# Reshaping a nanobody against a ModE family regulator

A glutamate on one of the target's helices stood out at this site: in the starting model, the nanobody's CDR2 loop folded around it, offering hydrogen bonds from both backbone and side chain. The target was a putative ModE family transcriptional regulator from Chthoniobacter, possibly just one domain of it. All structures and outcomes here came from computer prediction, and no binding was measured.

Target: MTEPTLKVRVRIMNDEQIAFGPGKAQLLESLLATGSLNRTASLMKMSYVKALSLARTMNEQFAQPLVELARGGKQGGGTHVTELGRKVLAEYQAMADATEKAARPSWLRLRKLLRA

Starting nanobody: EVQLVESGGGLVQPGGSLRLSCAASGRTSGIRSMAWFRQAPGQEREFVAGIILLFGTTLYADSVRGRFTNSRDNSKNTLYLQMNSLRAEDTAVYYCAAGLRLLSPRDTGPSNFDYWGQGTLVTVSS

Folding the sequences together gives this model.
Amino acid sequence: MTEPTLKVRVRIMNDEQIAFGPGKAQLLESLLATGSLNRTASLMKMSYVKALSLARTMNEQFAQPLVELARGGKQGGGTHVTELGRKVLAEYQAMADATEKAARPSWLRLRKLLRA
Amino acid sequence: EVQLVESGGGLVQPGGSLRLSCAASGRTSGIRSMAWFRQAPGQEREFVAGIILLFGTTLYADSVRGRFTNSRDNSKNTLYLQMNSLRAEDTAVYYCAAGLRLLSPRDTGPSNFDYWGQGTLVTVSS
Repeated sequence: MTEPTLKVRVRIMNDEQIAFGPGKAQLLESLLATGSLNRTASLMKMSYVKALSLARTMNEQFAQPLVELARGGKQGGGTHVTELGRKVLAEYQAMADATEKAARPSWLRLRKLLRA
Repeated sequence: EVQLVESGGGLVQPGGSLRLSCAASGRTSGIRSMAWFRQAPGQEREFVAGIILLFGTTLYADSVRGRFTNSRDNSKNTLYLQMNSLRAEDTAVYYCAAGLRLLSPRDTGPSNFDYWGQGTLVTVSS
């Protein structure tokens, strides 16, 4: 039996596009851990083509790529998170943590209104 | 400050299973990653498994991949290590560690972690 918990998800918008948010952050975290876009797609339960599109869209929102996408013919096509990608993911986590902390007093009051 | 308390160590036969727990308490809001390390006598601490806390993505040392499973309880700041198919070479003191920085596959050394538990002994012996 589980108690209700607060999950805070942040989206950074550039016009109608999500420049960075939960989906791209999860992609980035999984790529950091696996080094493989195929493994990442499987873990996130999406197609390789969709994962590739998400990675490319993410890279387009920043001055430098967050991920270096695989090239054919050498090393079997490894994918890696750049230094900028690591920094962006770290700042996203810090922002999510700070937002959750700020929301905590209201969360505790709202929690009392939820069905037991 | 963050306090880490490991539990679940003990004596187990080769091929057996054991589940370790690490409870984190204190000011945990800044922790970005948690990991298990182990240290056999006369050896340096060795990375075993880790987790990036934002979404729960896990990393494993090659020596334990497929045998050990890292998991967590989102509501209780508790990290678990399920150890299956245990071997004599898994005998060690297992430490829980927490870091203020993101866990990287390239930087799984002890110096990347800011807080440490006291350790729990796991002995795999006939």

Numbering runs sequentially along each chain, without an antibody scheme. The glutamate was target E29, held by binder F55, G56 and T57. Nearby, CDR3 lay against target L32, A33, L89 and A90, while CDR1 reached target Q93 and D97. Each mutant carried one replacement in the binder and was compared with the parent, meaning the best design up to that point.

## 1. R27S

R27, in CDR1, had no consistent contact with the target. Replacing it with serine left predicted affinity about the same. The serine made no lasting contact either, so the long, charged side chain was probably contributing little.

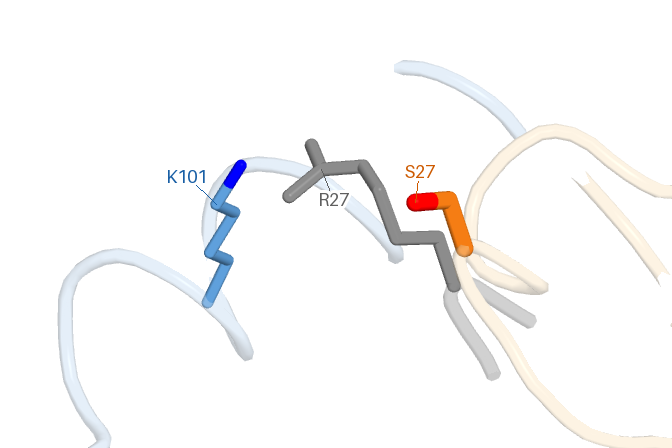
R27S near target K101, with the old side chain in gray, the new one in orange and target residues in blue. Throughout, dashed lines are the polar contacts of just the one model drawn; the discussion ignores those that don't recur across predictions.

## 2. I31K

I31 of CDR1 only grazed target Q93. The lysine mutant scored level with the parent. Its backbone formed a hydrogen bond to Q93, an interaction that makes no use of lysine's charge and apparently added little.

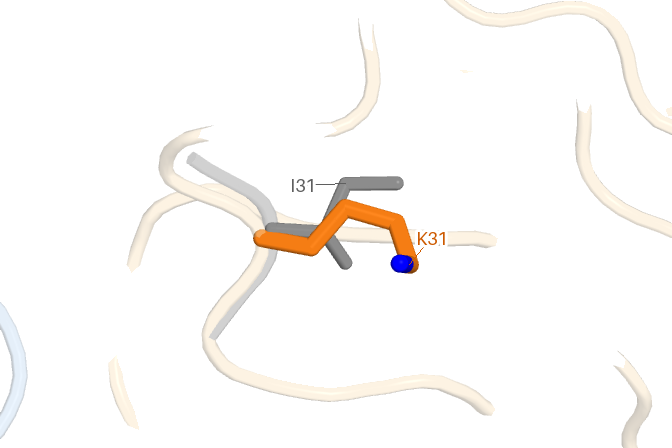
I31K, with no target residue close enough to be drawn.

## 3. L102D

In CDR3, L102 rested against target L89 and A90. Aspartate here was computed to be very unfavorable, and the complex could no longer be placed with confidence. The likely problem was putting a short, charged side chain on a nonpolar patch, where it would shed water with little in return.

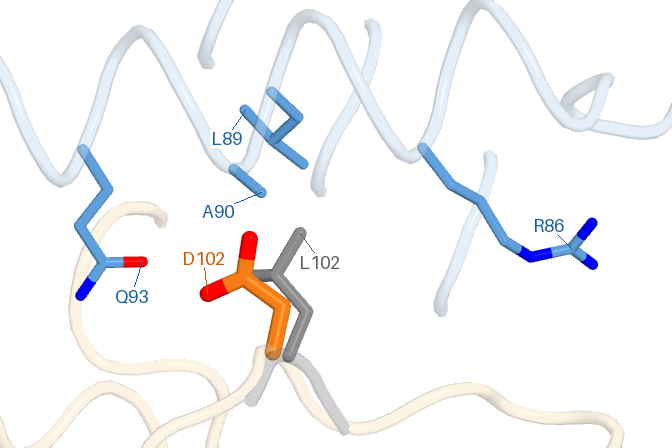
L102D laid onto the parent's pose, beside target R86, L89, A90 and Q93.

## 4. S29D

The binder's S29, in CDR1, brushed target D97. Changing it to aspartate was neutral in silico. The new carboxylate formed a salt bridge with target K101, but ion pairs at the rim of an interface compete with water, which may explain the lack of benefit.

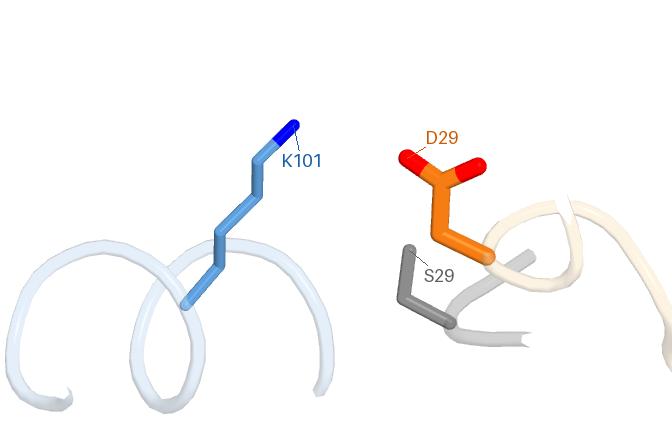
S29D next to target K101.

## 5. R32H

Binder R32, also in CDR1, lay against target Q93 and A94 and formed a salt bridge with D97. With histidine in its place, predicted affinity hardly moved. The ring packed against target A90 and Q93 and hydrogen bonded to Q93. Either these contacts made up for the lost salt bridge, or it had been worth little.

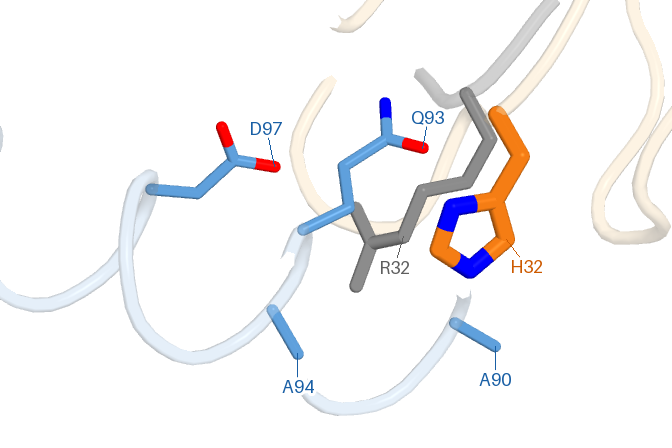
R32H with target A90, Q93, A94 and D97.

## 6. R106K

R106 in CDR3 sat close to target R86, putting like charges together. Lysine scored about the same. It had no persistent contact with the target, so the close approach disappeared without a gain, suggesting that the repulsion had been mild.

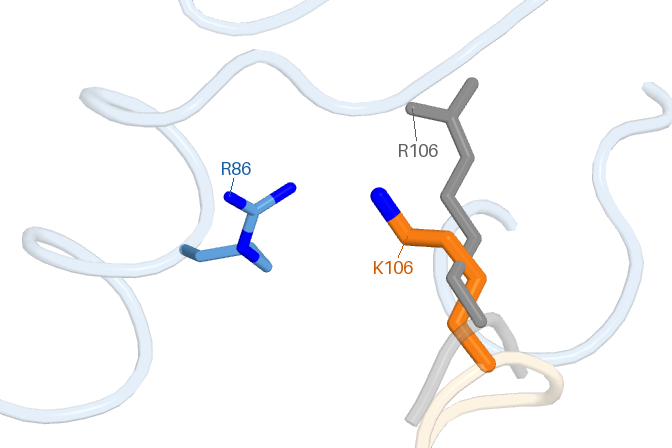
R106K near target R86.

## 7. R27E

This replacement reversed the charge of R27, which had no stable partner on the target. The mutant performed much like the parent in silico. The glutamate found no partner either, although binder S104 gained a hydrogen bond to target R86. Position 27 seemed indifferent to charge.

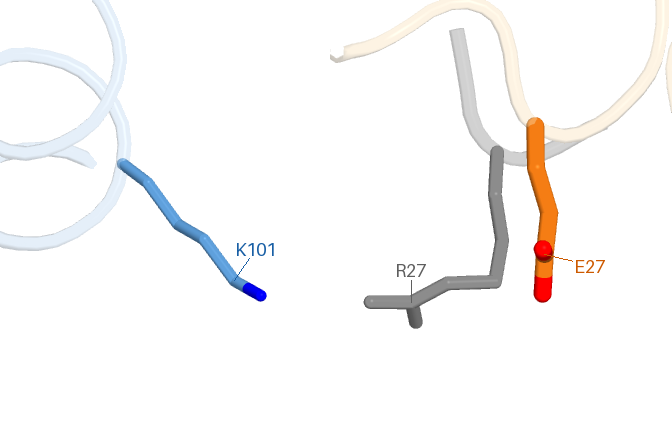
R27E near target K101.

## 8. R32Y

Tyrosine replaced the CDR1 arginine that touched target Q93 and A94 and paired with D97. The change was computed to be neutral. The ring leaned on Q93 alone, and binder S104 again hydrogen bonded to target R86. As with histidine, the salt bridge appeared dispensable.

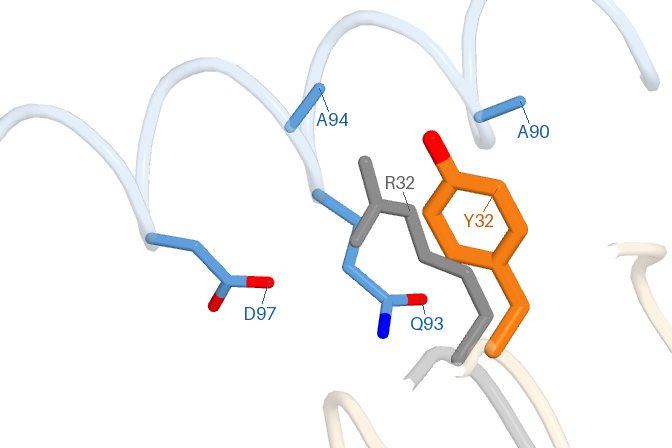
R32Y with target A90, Q93, A94 and D97.

## 9. S29R

Binder S29, with its slight contact to target D97, became arginine. Predicted affinity was essentially unchanged. The arginine lay against target K101 despite their like charges. Since neither charge mattered at this position, it was probably well exposed to water. The starting nanobody remained the parent.

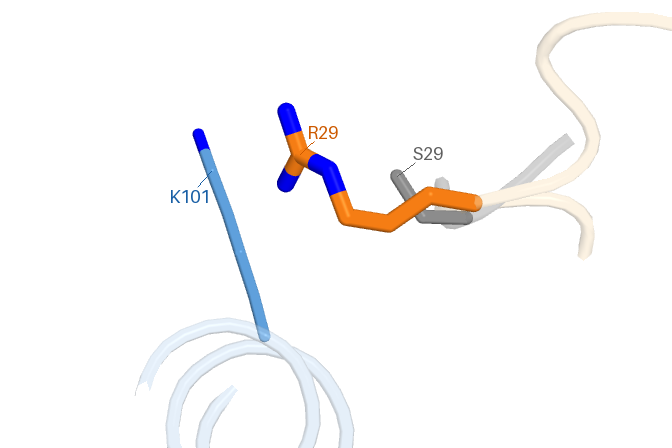
S29R next to target K101.

## 10. L102Y

Tyrosine replaced the CDR3 leucine that sat on target L89 and A90. This mutant outperformed the parent in silico and was carried forward.

Y102 kept both contacts, reached target L32, and hydrogen bonded to Q93 and to the backbone of L89 and A90. CDR2 also engaged more closely: I52 met target A33, while L54 touched target L89 and made a backbone hydrogen bond to E29. Binder R106 no longer crowded target R86. Tyrosine plausibly suited the spot because it can both cover a nonpolar surface and satisfy polar groups around it.

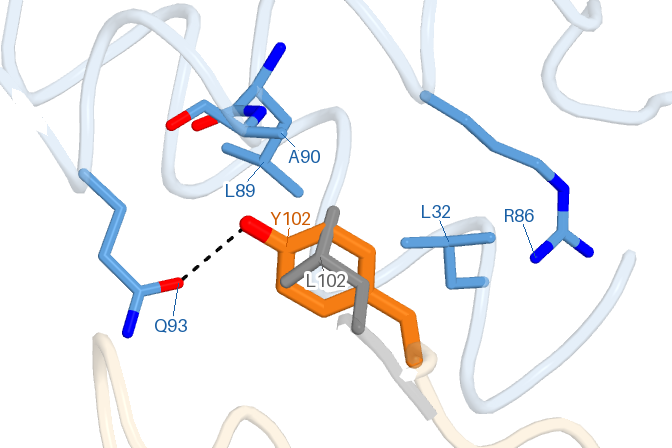
L102Y among target L32, R86, L89, A90 and Q93.

## 11. I52H

I52 in CDR2 was nestled against target E29 and A33. The histidine mutant scored far below the parent and yielded no reliable pose. A flat, polar ring may have fitted poorly in this space and disturbed the loop's hold on E29, though there were no dependable contacts to confirm that.

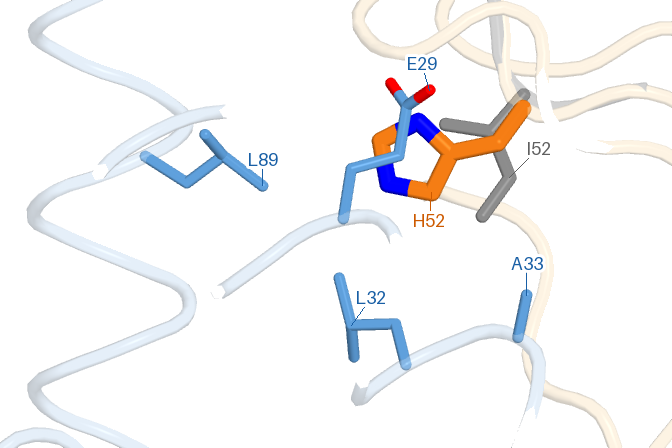
I52H laid onto the parent's pose, beside target E29, L32, A33 and L89.

## 12. Y102V

Y102 covered target L32, L89 and A90 and hydrogen bonded to Q93 and the nearby backbone. With valine there, predicted affinity was much lower, and the binding mode became uncertain. Being nonpolar was evidently not enough. Valine is short and branches right beside the backbone, which may have suited neither the patch nor the loop's shape.

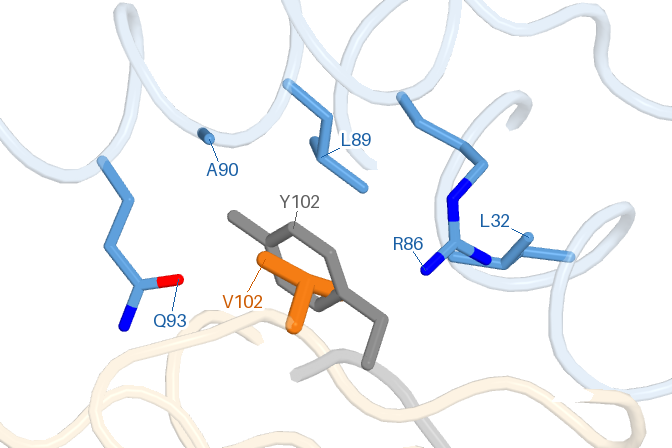
Y102V with target L32, R86, L89, A90 and Q93.

## 13. Y102P

Proline was next in place of Y102, with its packing on target L32, L89 and A90 and its surrounding hydrogen bonds. The mutant scored on a par with the parent, which stayed in place.

P102 packed against target R86, L89 and A90, and its backbone hydrogen bonded to R86. Elsewhere, binder R101 formed a salt bridge with target E83, while binder I31 and R32 gained hydrogen bonds to target Q93 and the A90 backbone, respectively. Binder L54 lost its bond to target E29. Proline may have fixed the loop in a different arrangement that compensated for the missing aromatic ring.

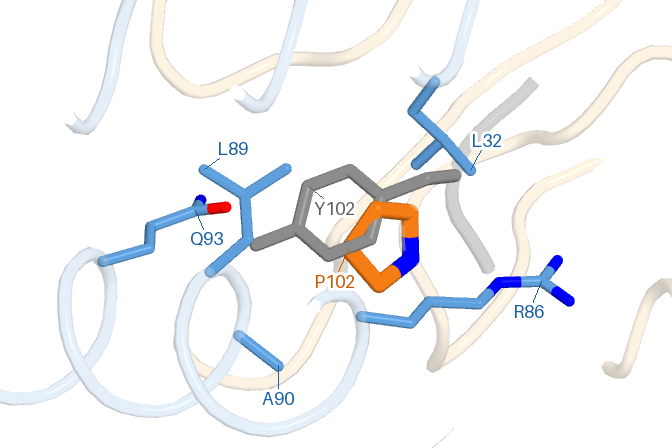
Y102P with target L32, R86, L89, A90 and Q93.

## 14. L53V

L53 in CDR2 made only glancing contact with target E29. Valine was computed to be favorable, and this mutant became the parent.

V53 just skimmed target Q93, and the backbone of binder I31 gained a hydrogen bond to that residue. These contacts did not really explain the improvement, since the same bond had appeared in neutral mutants. An indirect effect on loop shape was one possibility.

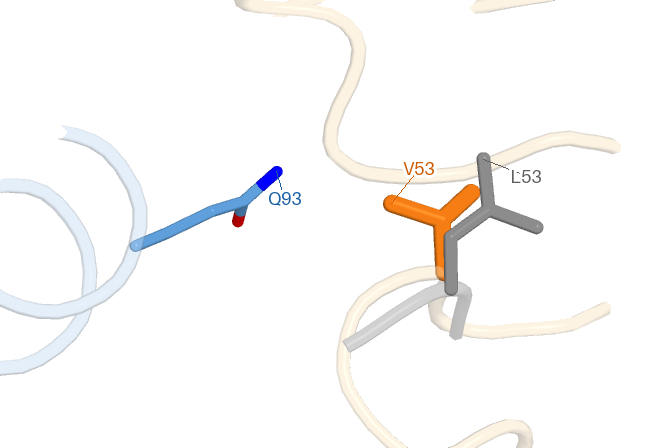
L53V near target Q93.

## 15. Y102L

This replacement restored the original leucine, removing the tyrosine that spanned target L32, L89 and A90 and bonded to Q93. It underperformed the parent in silico.

Leucine touched the same nonpolar residues but made none of the hydrogen bonds. Binder S104 gained contact with target L32, while binder L54 and P105 lost target L89 and T34, respectively. Tyrosine's advantage over leucine therefore probably involved its polar contacts and its support of neighboring residues.

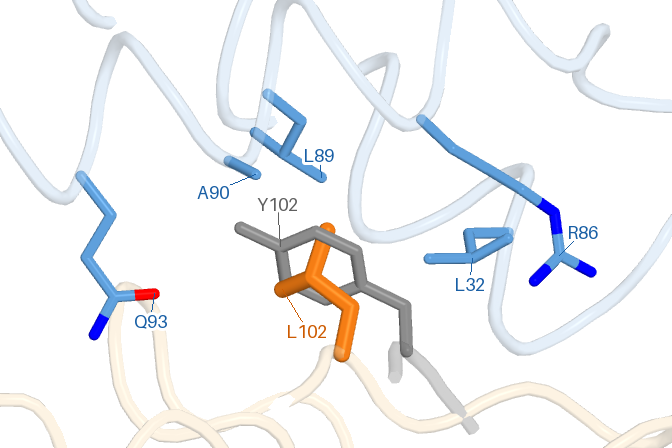
Y102L with target L32, R86, L89, A90 and Q93.

## 16. P105N

P105 in CDR3 lay on target A33 and T34, at the end of a helix. Asparagine scored above the parent and was kept.

N105 retained that packing, formed a backbone-to-backbone hydrogen bond with target L32, and bonded to the backbone of T34. Binder S104 also settled against L32, and the backbone of Y102 bonded to target R86. Helix ends expose carbonyl groups, and proline has no NH to offer them. Asparagine has donors in both backbone and side chain, which likely accounted for the gain.

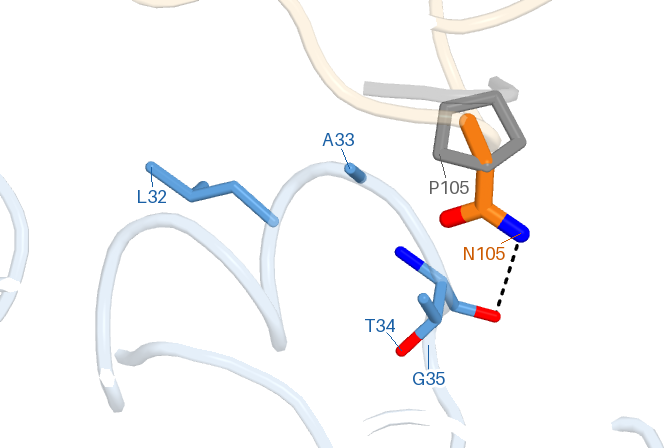
P105N beside target L32, A33, T34 and G35.

## 17. L54F

L54 in CDR2 packed against target L89, Y92 and Q93, with its backbone bonded to E29. Phenylalanine made no clear difference to predicted affinity, so leucine stayed. The ring touched the same residues, but the bond to E29 was absent. The site seemed to have room for a larger hydrophobic group without rewarding it.

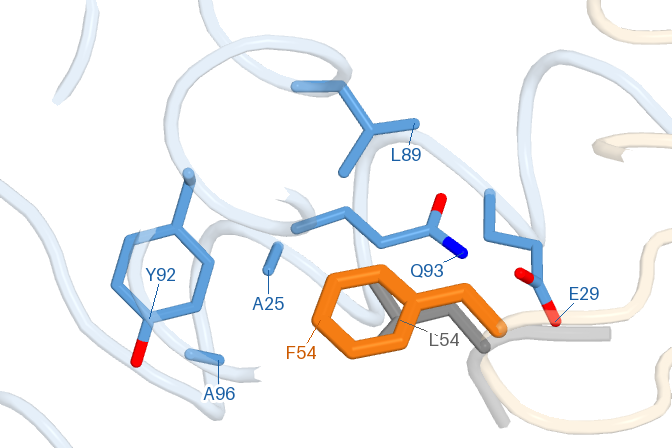
L54F among target A25, E29, L89, Y92, Q93 and A96.

## 18. Y102L

Leucine was tried again, now alongside N105. In this parent, Y102 covered target L32, L89 and A90 and hydrogen bonded to R86, Q93 and the L89 backbone. The mutant scored below the parent.

Leucine kept the packing but lost the hydrogen bonds. CDR2 loosened too, with I52 leaving target A33 and L54 losing its contacts with target E29 and L89. This supported the idea that Y102 helped seat the neighboring loop.

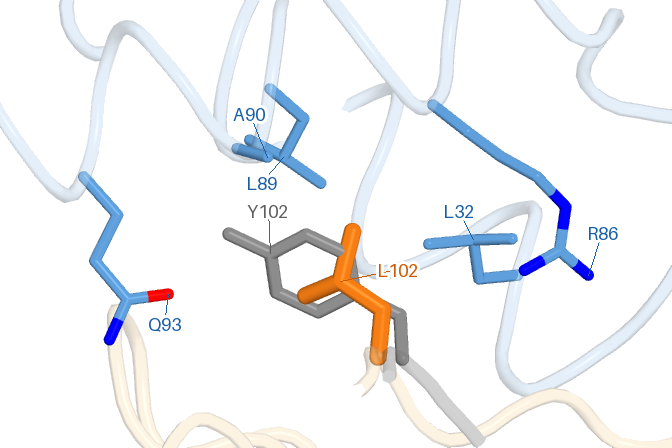
Y102L in the N105 background, with target L32, R86, L89, A90 and Q93.

## What the target wants from a binder

The best design combined L53V, L102Y and P105N. It scored far above the starting nanobody, and its interface was predicted with confidence.

Best design: EVQLVESGGGLVQPGGSLRLSCAASGRTSGIRSMAWFRQAPGQEREFVAGIIVLFGTTLYADSVRGRFTNSRDNSKNTLYLQMNSLRAEDTAVYYCAAGLRYLSNRDTGPSNFDYWGQGTLVTVSS

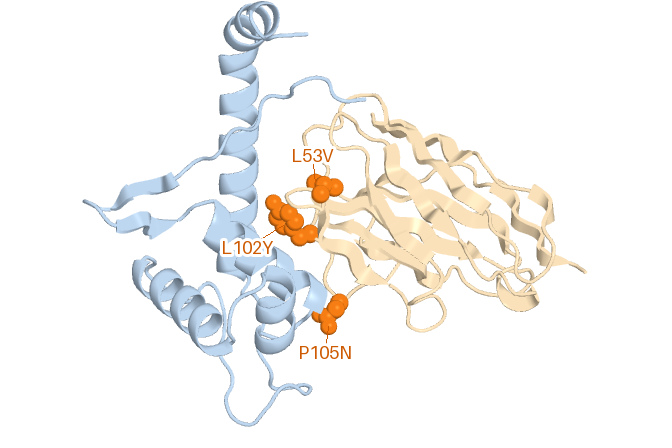
The final complex, with the target in pale blue, the binder in pale orange and the side chains that differ from the start as orange spheres.

The predictions favored an interface carried by CDR2 and CDR3. In CDR2, the backbone of residues 54 to 57 and the T57 side chain held target E29. Binder F55 covered target P22, A25 and Q26, and L59 rested on target A33. F55, G56, T57 and L59 were never varied, so their importance was inferred from the structures alone. The models preferred isoleucine over histidine at binder position 52 and valine over leucine at 53, and accepted either leucine or phenylalanine at 54.

In CDR3, they favored tyrosine at 102, covering target L32, L89 and A90 while hydrogen bonding at the edge of that patch. Proline did about as well in the one background tested. At 105, they favored asparagine, which could donate hydrogen bonds to the end of the target helix.

The replacements to avoid, by these predictions, were aspartate or valine at 102 and histidine at 52, with a smaller cost for returning to leucine at 102. Changes at binder positions 27, 29, 31, 32 and 106 made little computed difference, even when they made or broke a salt bridge.